# Nanobody variants against a Mesorhizobium HicB-like antitoxin

The target was the HicB-like antitoxin of toxin-antitoxin system domain-containing protein from Mesorhizobium.

Target sequence: MKNYFALVDKDPDSAFGIRFPDIPGCFSAAGAAEDIVPNAIEALRLWAEDMLVPEPSVRKTIVALPDIRNALANGAQLVSVPLTGGK

Starting nanobody, numbered sequentially along the chain: ELQLVESGGGLVQAGGSLTVSCAASGDTLSNYIVGWSRQAPGKERELVAEIQGDDTILYADTVKGRFTISRDNAKNTLYLQMNSLKPEDTAMYYCAAKDKRLLAHGRRHWGQGTQVTVSG

The predicted pose of the binder on its target:
């Protein structure tokens, strides 16, 4: 089972935004915090049904990316998301 | 219900140019994250270009500087201008749209594809 990091952010008065640094174009959102991980899991699974999934990067690589470093400095979070149903 | 029909594919020489189009019906493309993906024989489908929900544009590294995605909302049509074509660009090109209002639960709508073959 492979795990991918998702970047989670929230602007005031908006839904949580969810994107995968390793998978450009794979994104999700959540209206409530408890939906972040379930929604990220579903988005990743749906991507994998139709699209090439790159190999996952380790946390150290992800946090070194300039846009990720900036997002984390501005309050974003990284969560680890399993790729379910993959073989 | 959204339907997508690609056209404009064909045979082109290496170094040549081609524009493929995707006509949408049943809903307005402005409600969707729209893009192009391609699948070469024996390979998995890969993203080529996408207009994101905030209208920023994403390109695969393999096509940057050569391909341009655009959308004409009045015609409800998505385009991909392909320049400096290489044999490795040979693939079935698919238009895709994901309803940005459905958050995590939306799946992509796919067209049936248009074949682009680059010889040389």
């Amino acid at each position: 089972m492979k795990n991918y990091f998702a970047l989670v952010d929230k602007d005031p008065d908006s839904a949580f935004g969810i994107r995968f640094p390793d998978i450009p174009g794979c994104f999700s959102a959540a209206g409530a915090a408890e939906d972040i991980v379930p929604n990220a899991i579903e988005a990743l699974r749906l991507w994998a049904e139709d699209m090439l999934v790159p190999e996952p990067s380790v946390r150290k690589t992800i946090v070194a990316l300039p846009d990720i470093r900036n997002a984390l400095a501005n309050g974003a979070q990284l969560v680890s998301v399993p790729l379910t149903g993959g073989k | 219900e959204l339907q997508l029909v690609e056209s404009g594919g064909g045979l082109v020489q290496a170094g040549g140019s081609l524009t493929v189009s995707c006509a949408a019906s049943g809903d307005t493309l402005s409600n969707y994250i729209v893009g192009w993906s391609r699948q070469a024989p024996g390979k998995e489908r890969e993203l080529v270009a996408e207009i994101q929900g905030d209208d920023t544009i994403l390109y695969a590294d393999t096509v940057k500087g050569r391909f341009t995605i655009s959308r004409d909302n009045a015609k409800n049509t998505l385009y991909l201008q392909m320049n400096s074509l290489k044999p490795e660009d040979t693939a079935m090109y698919y238009c895709a749209a994901k309803d940005k209002r459905l958050l995590a639960h939306g799946r992509r709508h796919w067209g049936q594809g248009t074949q682009v073959t680059v010889s040389g």

Nothing was measured: all structures and outcomes here came from a prediction model.

## The CDR3 loop and its surroundings

The binder was first modified through A104Q/R108W, and its predicted affinity fell sharply. In the parent sequence, CDR3 residue Ala104 lay against target Asn39, while Arg108 hydrogen-bonded to the backbone of target Gly25 and rested on target Trp47. The variant could not be placed reliably on the target. Both swaps added bulk, but their effects could not be separated.

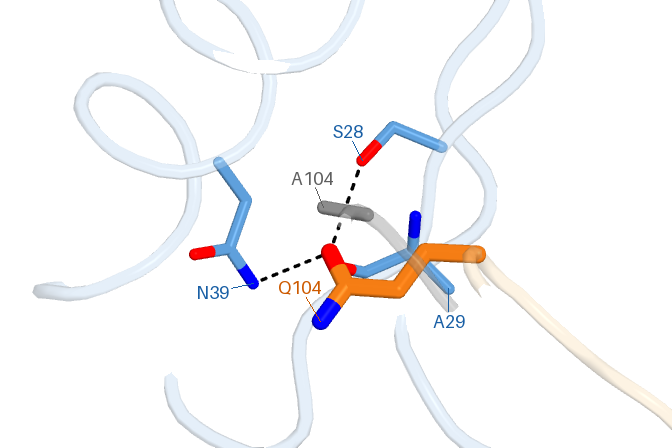
A104Q beside target Ser28, Ala29 and Asn39, with the old side chain in gray, the new one in orange and target residues in blue. The close-ups each come from a single predicted structure, whose polar contacts are dashed; the text goes by what most predictions agree on, which may be fewer bonds.

With E50S/R108N introduced, modelled affinity dropped steeply. The binder's Glu50, in CDR2, had only grazed target Gly25, and the variant had no dependable pose. Asparagine may have been too short to replace the binder's Arg108 against target Gly25 and Trp47, although either swap could have been responsible.

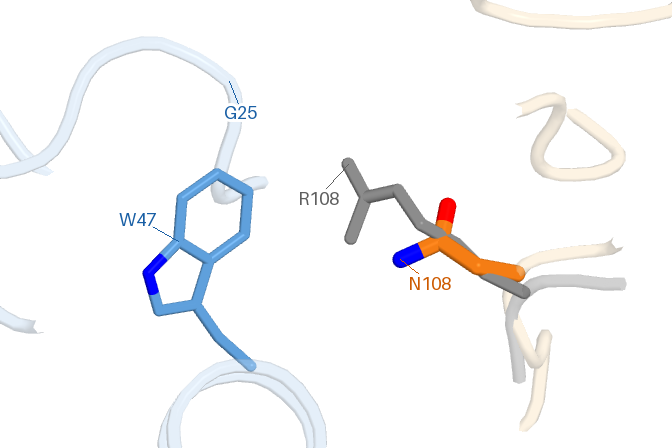
R108N with target Gly25 and Trp47.

Per the model, K98P/H105N greatly lowered affinity. The binder's Lys98 had brushed target Phe27, and its His105 had brushed target Asn39 and Glu42. No convincing complex emerged afterwards. Proline restricts the backbone and could have reshaped CDR3, but losing the histidine may also have mattered.

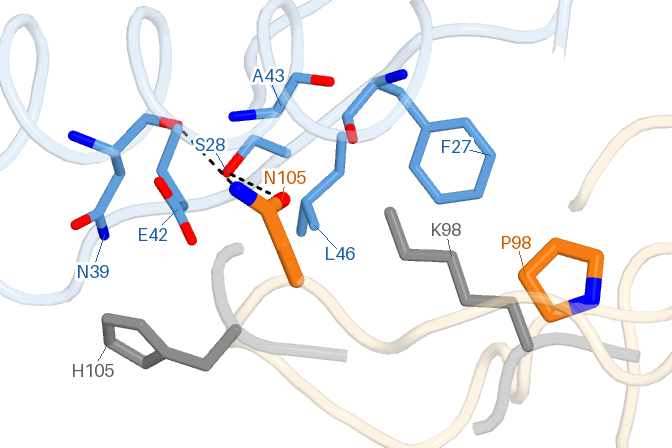
K98P/H105N with target Phe27, Asn39, Glu42 and Leu46.

Computationally, the binder carrying K98L bound more favorably than the parent sequence, and the swap was kept. Leucine made no lasting target contact where lysine had skimmed target Phe27. Removing a charge near that aromatic ring may have helped, without the backbone constraint of proline.

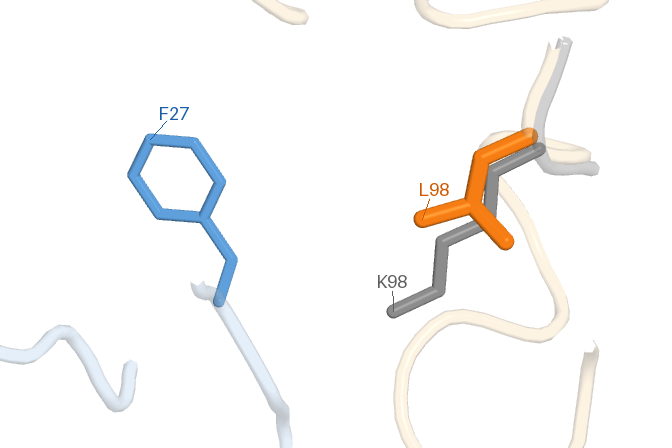
K98L beside target Phe27.

The predicted change in binding for R101K/L102N was an increase, and both swaps joined K98L in the parent sequence. Neither CDR3 position engaged the target consistently before or after, so the contacts did not explain the gain.

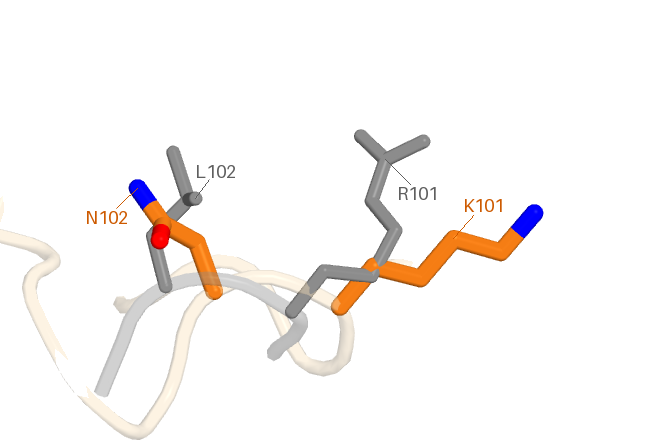
R101K/L102N, with no target residue near enough to draw.

## CDR3 against target Ser28 and Glu42

For predicted binding, A104F/H105N was detrimental. By now the parent's Ala104 made a backbone hydrogen bond to target Ser28, and its His105 both lay against and hydrogen-bonded to target Glu42. Phenylalanine kept the backbone bond and reached target Ala29, but asparagine left Glu42 and only grazed target Leu46. The binder's Arg107 and Arg108 also came away from target Leu46 and Trp47, and its Trp110 lost a hydrogen bond to target Asp50.

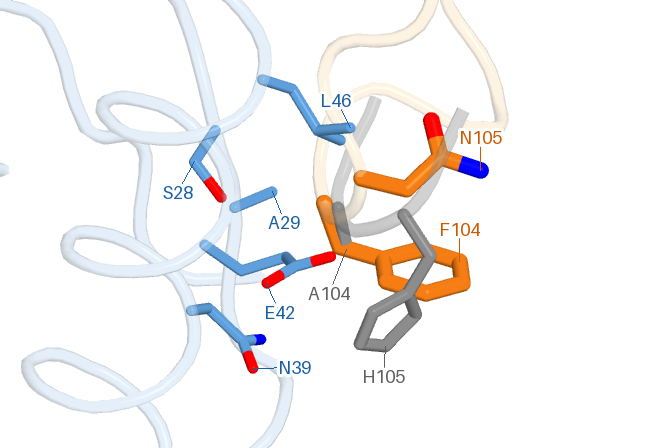
A104F/H105N with target Ser28, Ala29, Glu42 and Leu46.

When the binder was altered through L103V/H105S, its computed affinity fell. Valine preserved the leucine's contact with target Phe27 and added target Ser28, whereas serine managed only a glancing contact with target Leu46. The missing hydrogen bond to target Glu42 seemed the likelier cause.

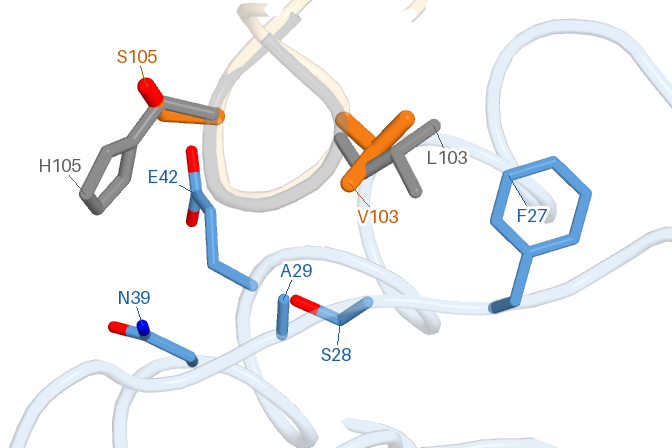
L103V/H105S with target Phe27, Ser28 and Glu42.

With E50I/H105K in place, predicted affinity fell a long way. The binder's Glu50 had sat at the edge of target Gly25 and Phe27, and its His105 had held target Glu42. The variant found no reliable pose, so there was no evidence that lysine could pair with that glutamate despite their opposite charges.

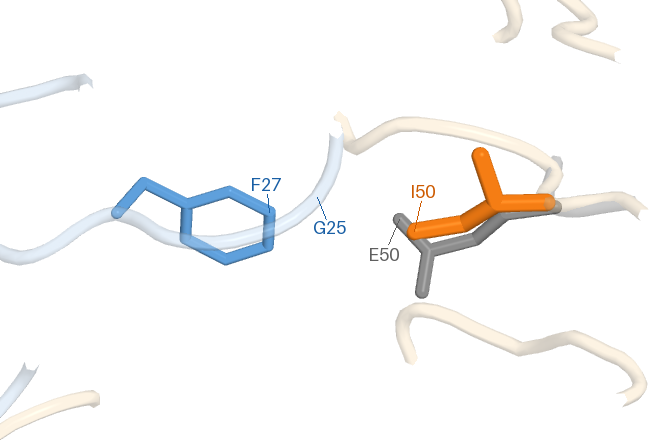
E50I laid onto the parent's pose, with target Gly25 and Phe27.

According to the model, L103P/H105R weakened binding severely. Proline still met target Phe27, as leucine had, but arginine made no stable target contact in place of the histidine's bond to target Glu42. A constrained loop may have compounded that loss.

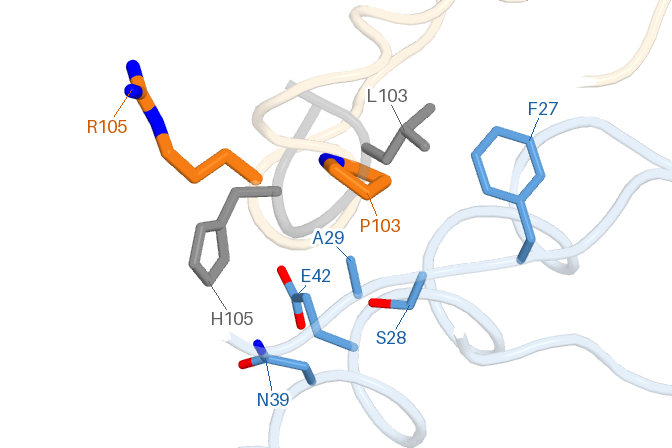
L103P/H105R with target Phe27, Ser28 and Glu42.

## CDR2 and the target stretch from Pro24 to Ser28

In the calculations, the binder carrying G53L/D54G bound far more favorably than the parent sequence, and both swaps were carried forward. These CDR2 positions had no persistent target contact in either version. Moving a flexible glycine and removing a negative charge might have let the loop settle differently, but the contacts gave no direct explanation.

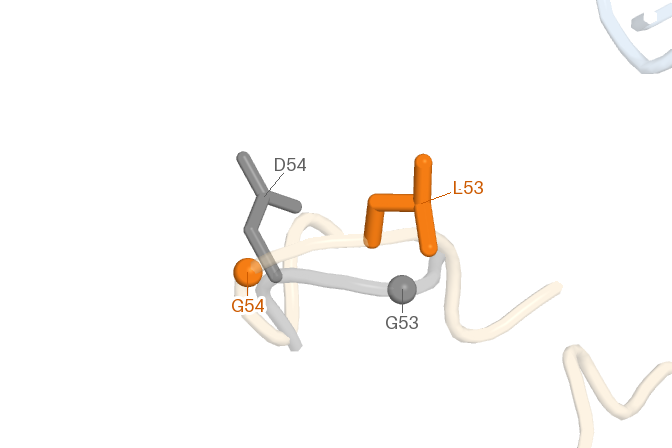
G53L/D54G, with no target residue within drawing range.

For E50M/A104H, the computed change in binding was a large decrease. Methionine pressed against target Gly25 and Phe27, which glutamate had only skimmed, and the new histidine lay on target Asn39 instead of making the backbone bond to target Ser28. The binder shifted, and its His105 lost the hydrogen bond to target Glu42. Extra packing apparently could not make up for those bonds.

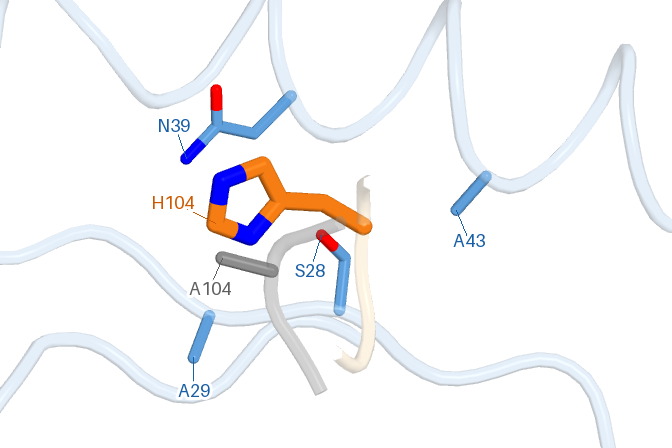
A104H with target Ser28, Ala29, Asn39 and Ala43.

For modelled binding, L103T/A104Q was highly detrimental. The parent's Leu103 now rested on target Ser28, and threonine met target Phe27 instead. Glutamine traded the backbone bond to Ser28 for faint contacts. Although the binder's Leu98 reached Phe27, its Gln52 left that ring, and the hydrogen bonds to target Glu42 and Asp50 disappeared, suggesting a disturbance well beyond the swapped residues.

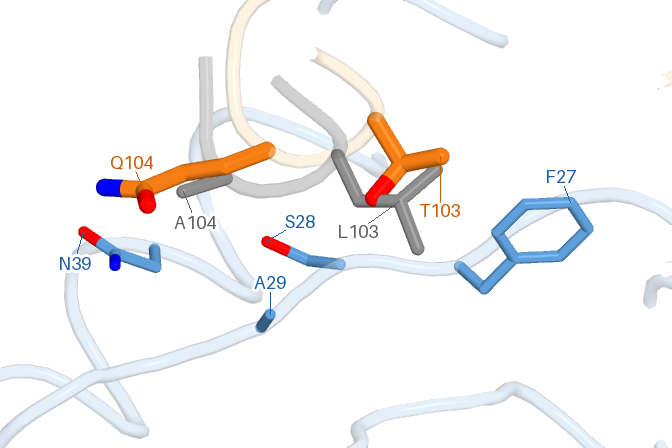
L103T/A104Q with target Phe27, Ser28, Ala29 and Asn39.

The binder was next changed through L58V/L98R, and its expected affinity fell sharply. The shorter valine hardly reached target Pro24, against which leucine had rested. Arginine hydrogen-bonded to the backbone of target Phe27, and the binder's Leu103 gained contact with that residue, but its Ala104 lost the bond to target Ser28. The new bond may have come at the cost of displacing CDR3.

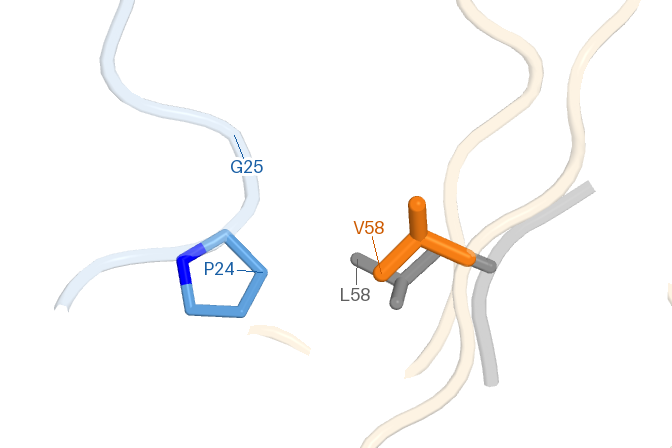
L58V with target Pro24 and Gly25.

With L58V/K101R introduced, predicted affinity held about steady, and the parent sequence was retained. Valine lost contact with target Pro24, the binder's Leu47 came off target Trp47, and binder position 101 still made no regular contact. This tolerance of valine pointed to L98R as the likelier problem in the preceding variant.

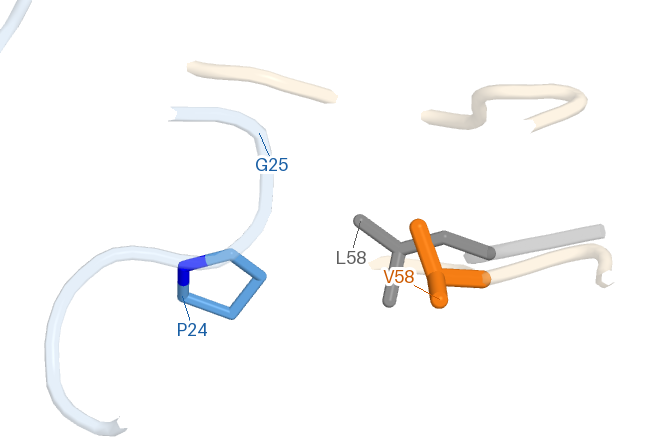
L58V near target Pro24 and Gly25.

Per the model, E50Y lowered affinity greatly. Tyrosine brushed target Met51 rather than target Gly25 and Phe27, while the binder's Ala104 exchanged its bond to target Ser28 for contact with target Asn39. The glutamate may have helped position CDR3 despite its own slight contact with the target.

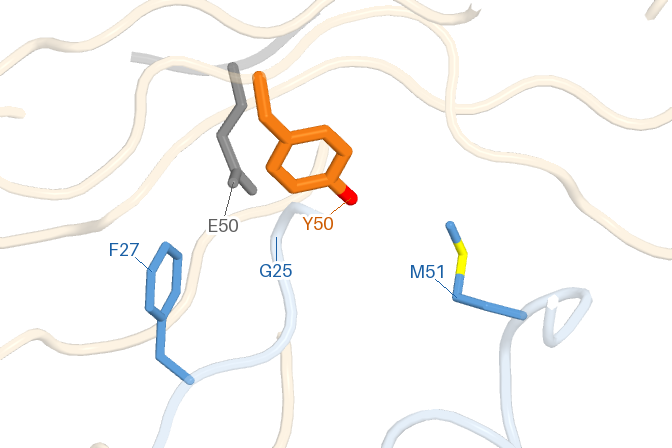
E50Y with target Gly25, Phe27 and Met51.

## The CDRs around target Glu42, Pro24 and Phe27

Computationally, the binder carrying H105Q bound less favorably than the parent sequence. Glutamine can form hydrogen bonds, yet it only skimmed target Asn39, Glu42 and Leu46, and the binder's Ala104 lost its bond to target Ser28. This single swap suggested that the histidine ring offered a geometry suited to Glu42 and helped steady its neighbor.

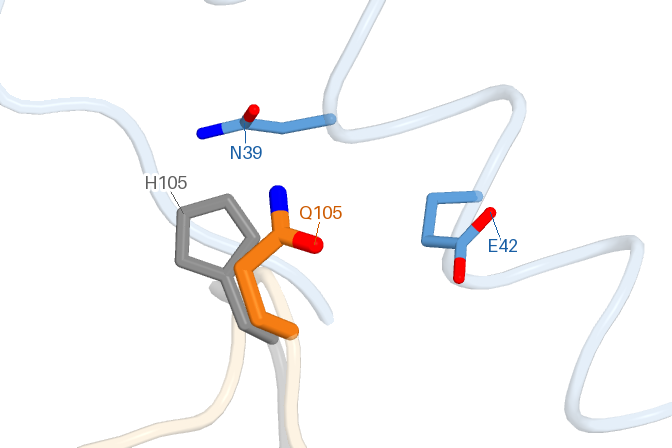
H105Q with target Asn39 and Glu42.

The modelled change in binding for L58I/G106H was a decrease. Isoleucine still rested on target Pro24, histidine grazed target Leu46 as glycine had, and the binder's Leu103 gained contact with target Phe27. These contacts did not account for the decline.

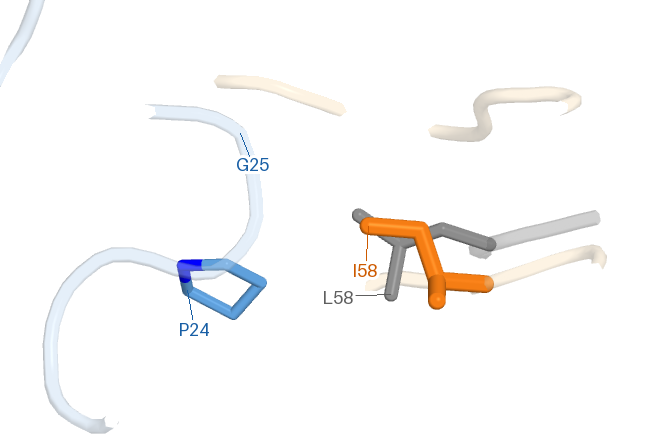
L58I with target Pro24 and Gly25.

For binding to the target, I33F was predicted to be detrimental. Both side chains at this CDR1 position lay against target Phe27, so no lost contact explained the result. The larger, flat ring may have fitted less well than branched isoleucine.

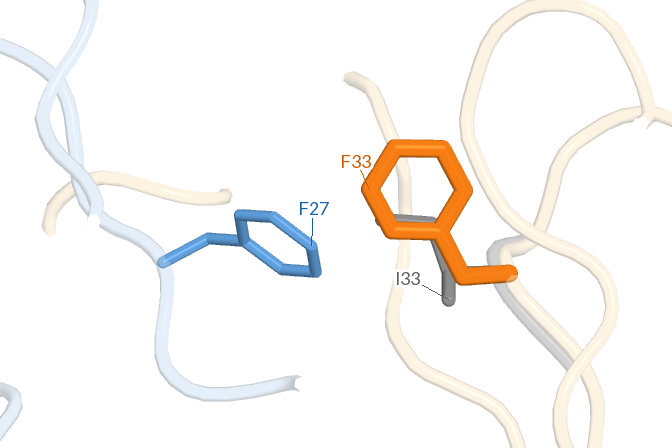
I33F beside target Phe27.

When the binder was modified through L58V/H105R, its predicted affinity fell. Valine again left target Pro24. Arginine lay along target Glu42 but hydrogen-bonded to target Asn39 instead. The binder's Leu47 lost target Trp47, and its Trp110 lost the bond to target Asp50. Since L58V had been tolerated alongside K101R, H105R was the more probable cause.

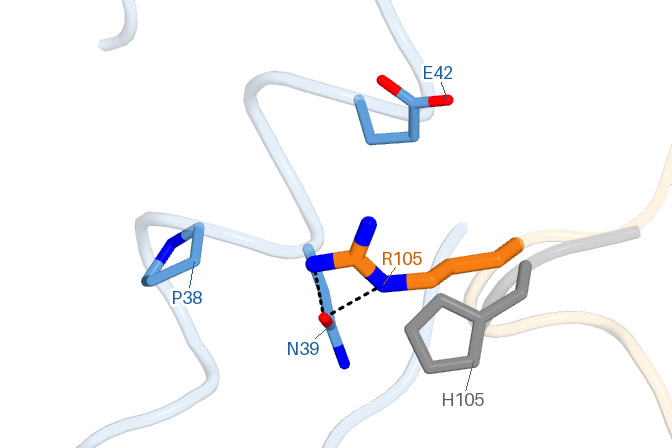
H105R with target Pro38, Asn39 and Glu42.

## The whole interface

The best design carried G53L/D54G/K98L/R101K/L102N. It had a confidently modelled interface and was predicted to bind far better than the starting nanobody.

Final sequence: ELQLVESGGGLVQAGGSLTVSCAASGDTLSNYIVGWSRQAPGKERELVAEIQLGDTILYADTVKGRFTISRDNAKNTLYLQMNSLKPEDTAMYYCAALDKKNLAHGRRHWGQGTQVTVSG

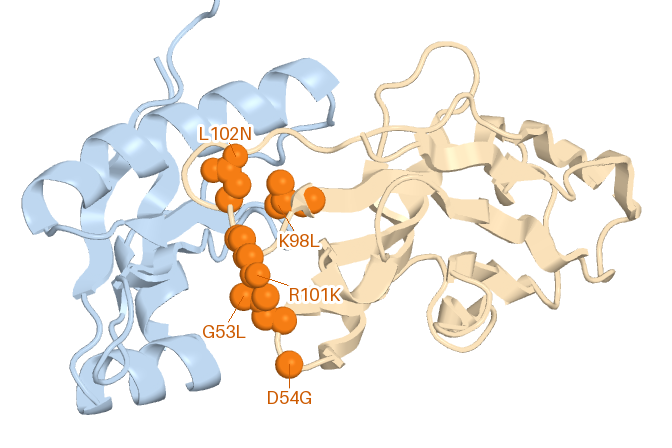
The final complex, with the target in pale blue, the binder in pale orange and side chains that differ from the start as orange spheres.

The predictions favored a CDR3 with Leu103 against target Ser28, a small Ala104 making a backbone hydrogen bond to that serine, and His105 bonded to target Glu42. Further along the binder, Arg107 lay on target Leu46 and formed a salt bridge with target Glu49, despite the like charge of target Arg45 nearby, and Arg108 reached the backbone of target Gly25.

Around that loop, the binder's Ile33 and Gln52 met target Phe27, and its Leu58 made an apparently dispensable contact with target Pro24. Framework residues Glu44, Arg45, Leu47 and Trp110 covered target Trp47, Met51 and Leu52, with hydrogen bonds to target Asp50 and the backbone of Leu52. These framework positions were never varied.

The predicted gains all came from residues without lasting target contacts: leucine at binder position 98 and the pairs at 53/54 and 101/102. The model disfavored phenylalanine at binder position 33 and every variant that replaced the binder's Glu50 or His105, even when the latter became lysine or arginine opposite a glutamate. Variants that enlarged Ala104, replaced Leu103 or Arg108, or put proline or arginine at position 98 also fared poorly, although those binder swaps were tested only in pairs. Overall, the predictions favored preserving the hydrogen bonds to target Ser28, Glu42 and Asp50 while varying the loop residues just outside the contact surface.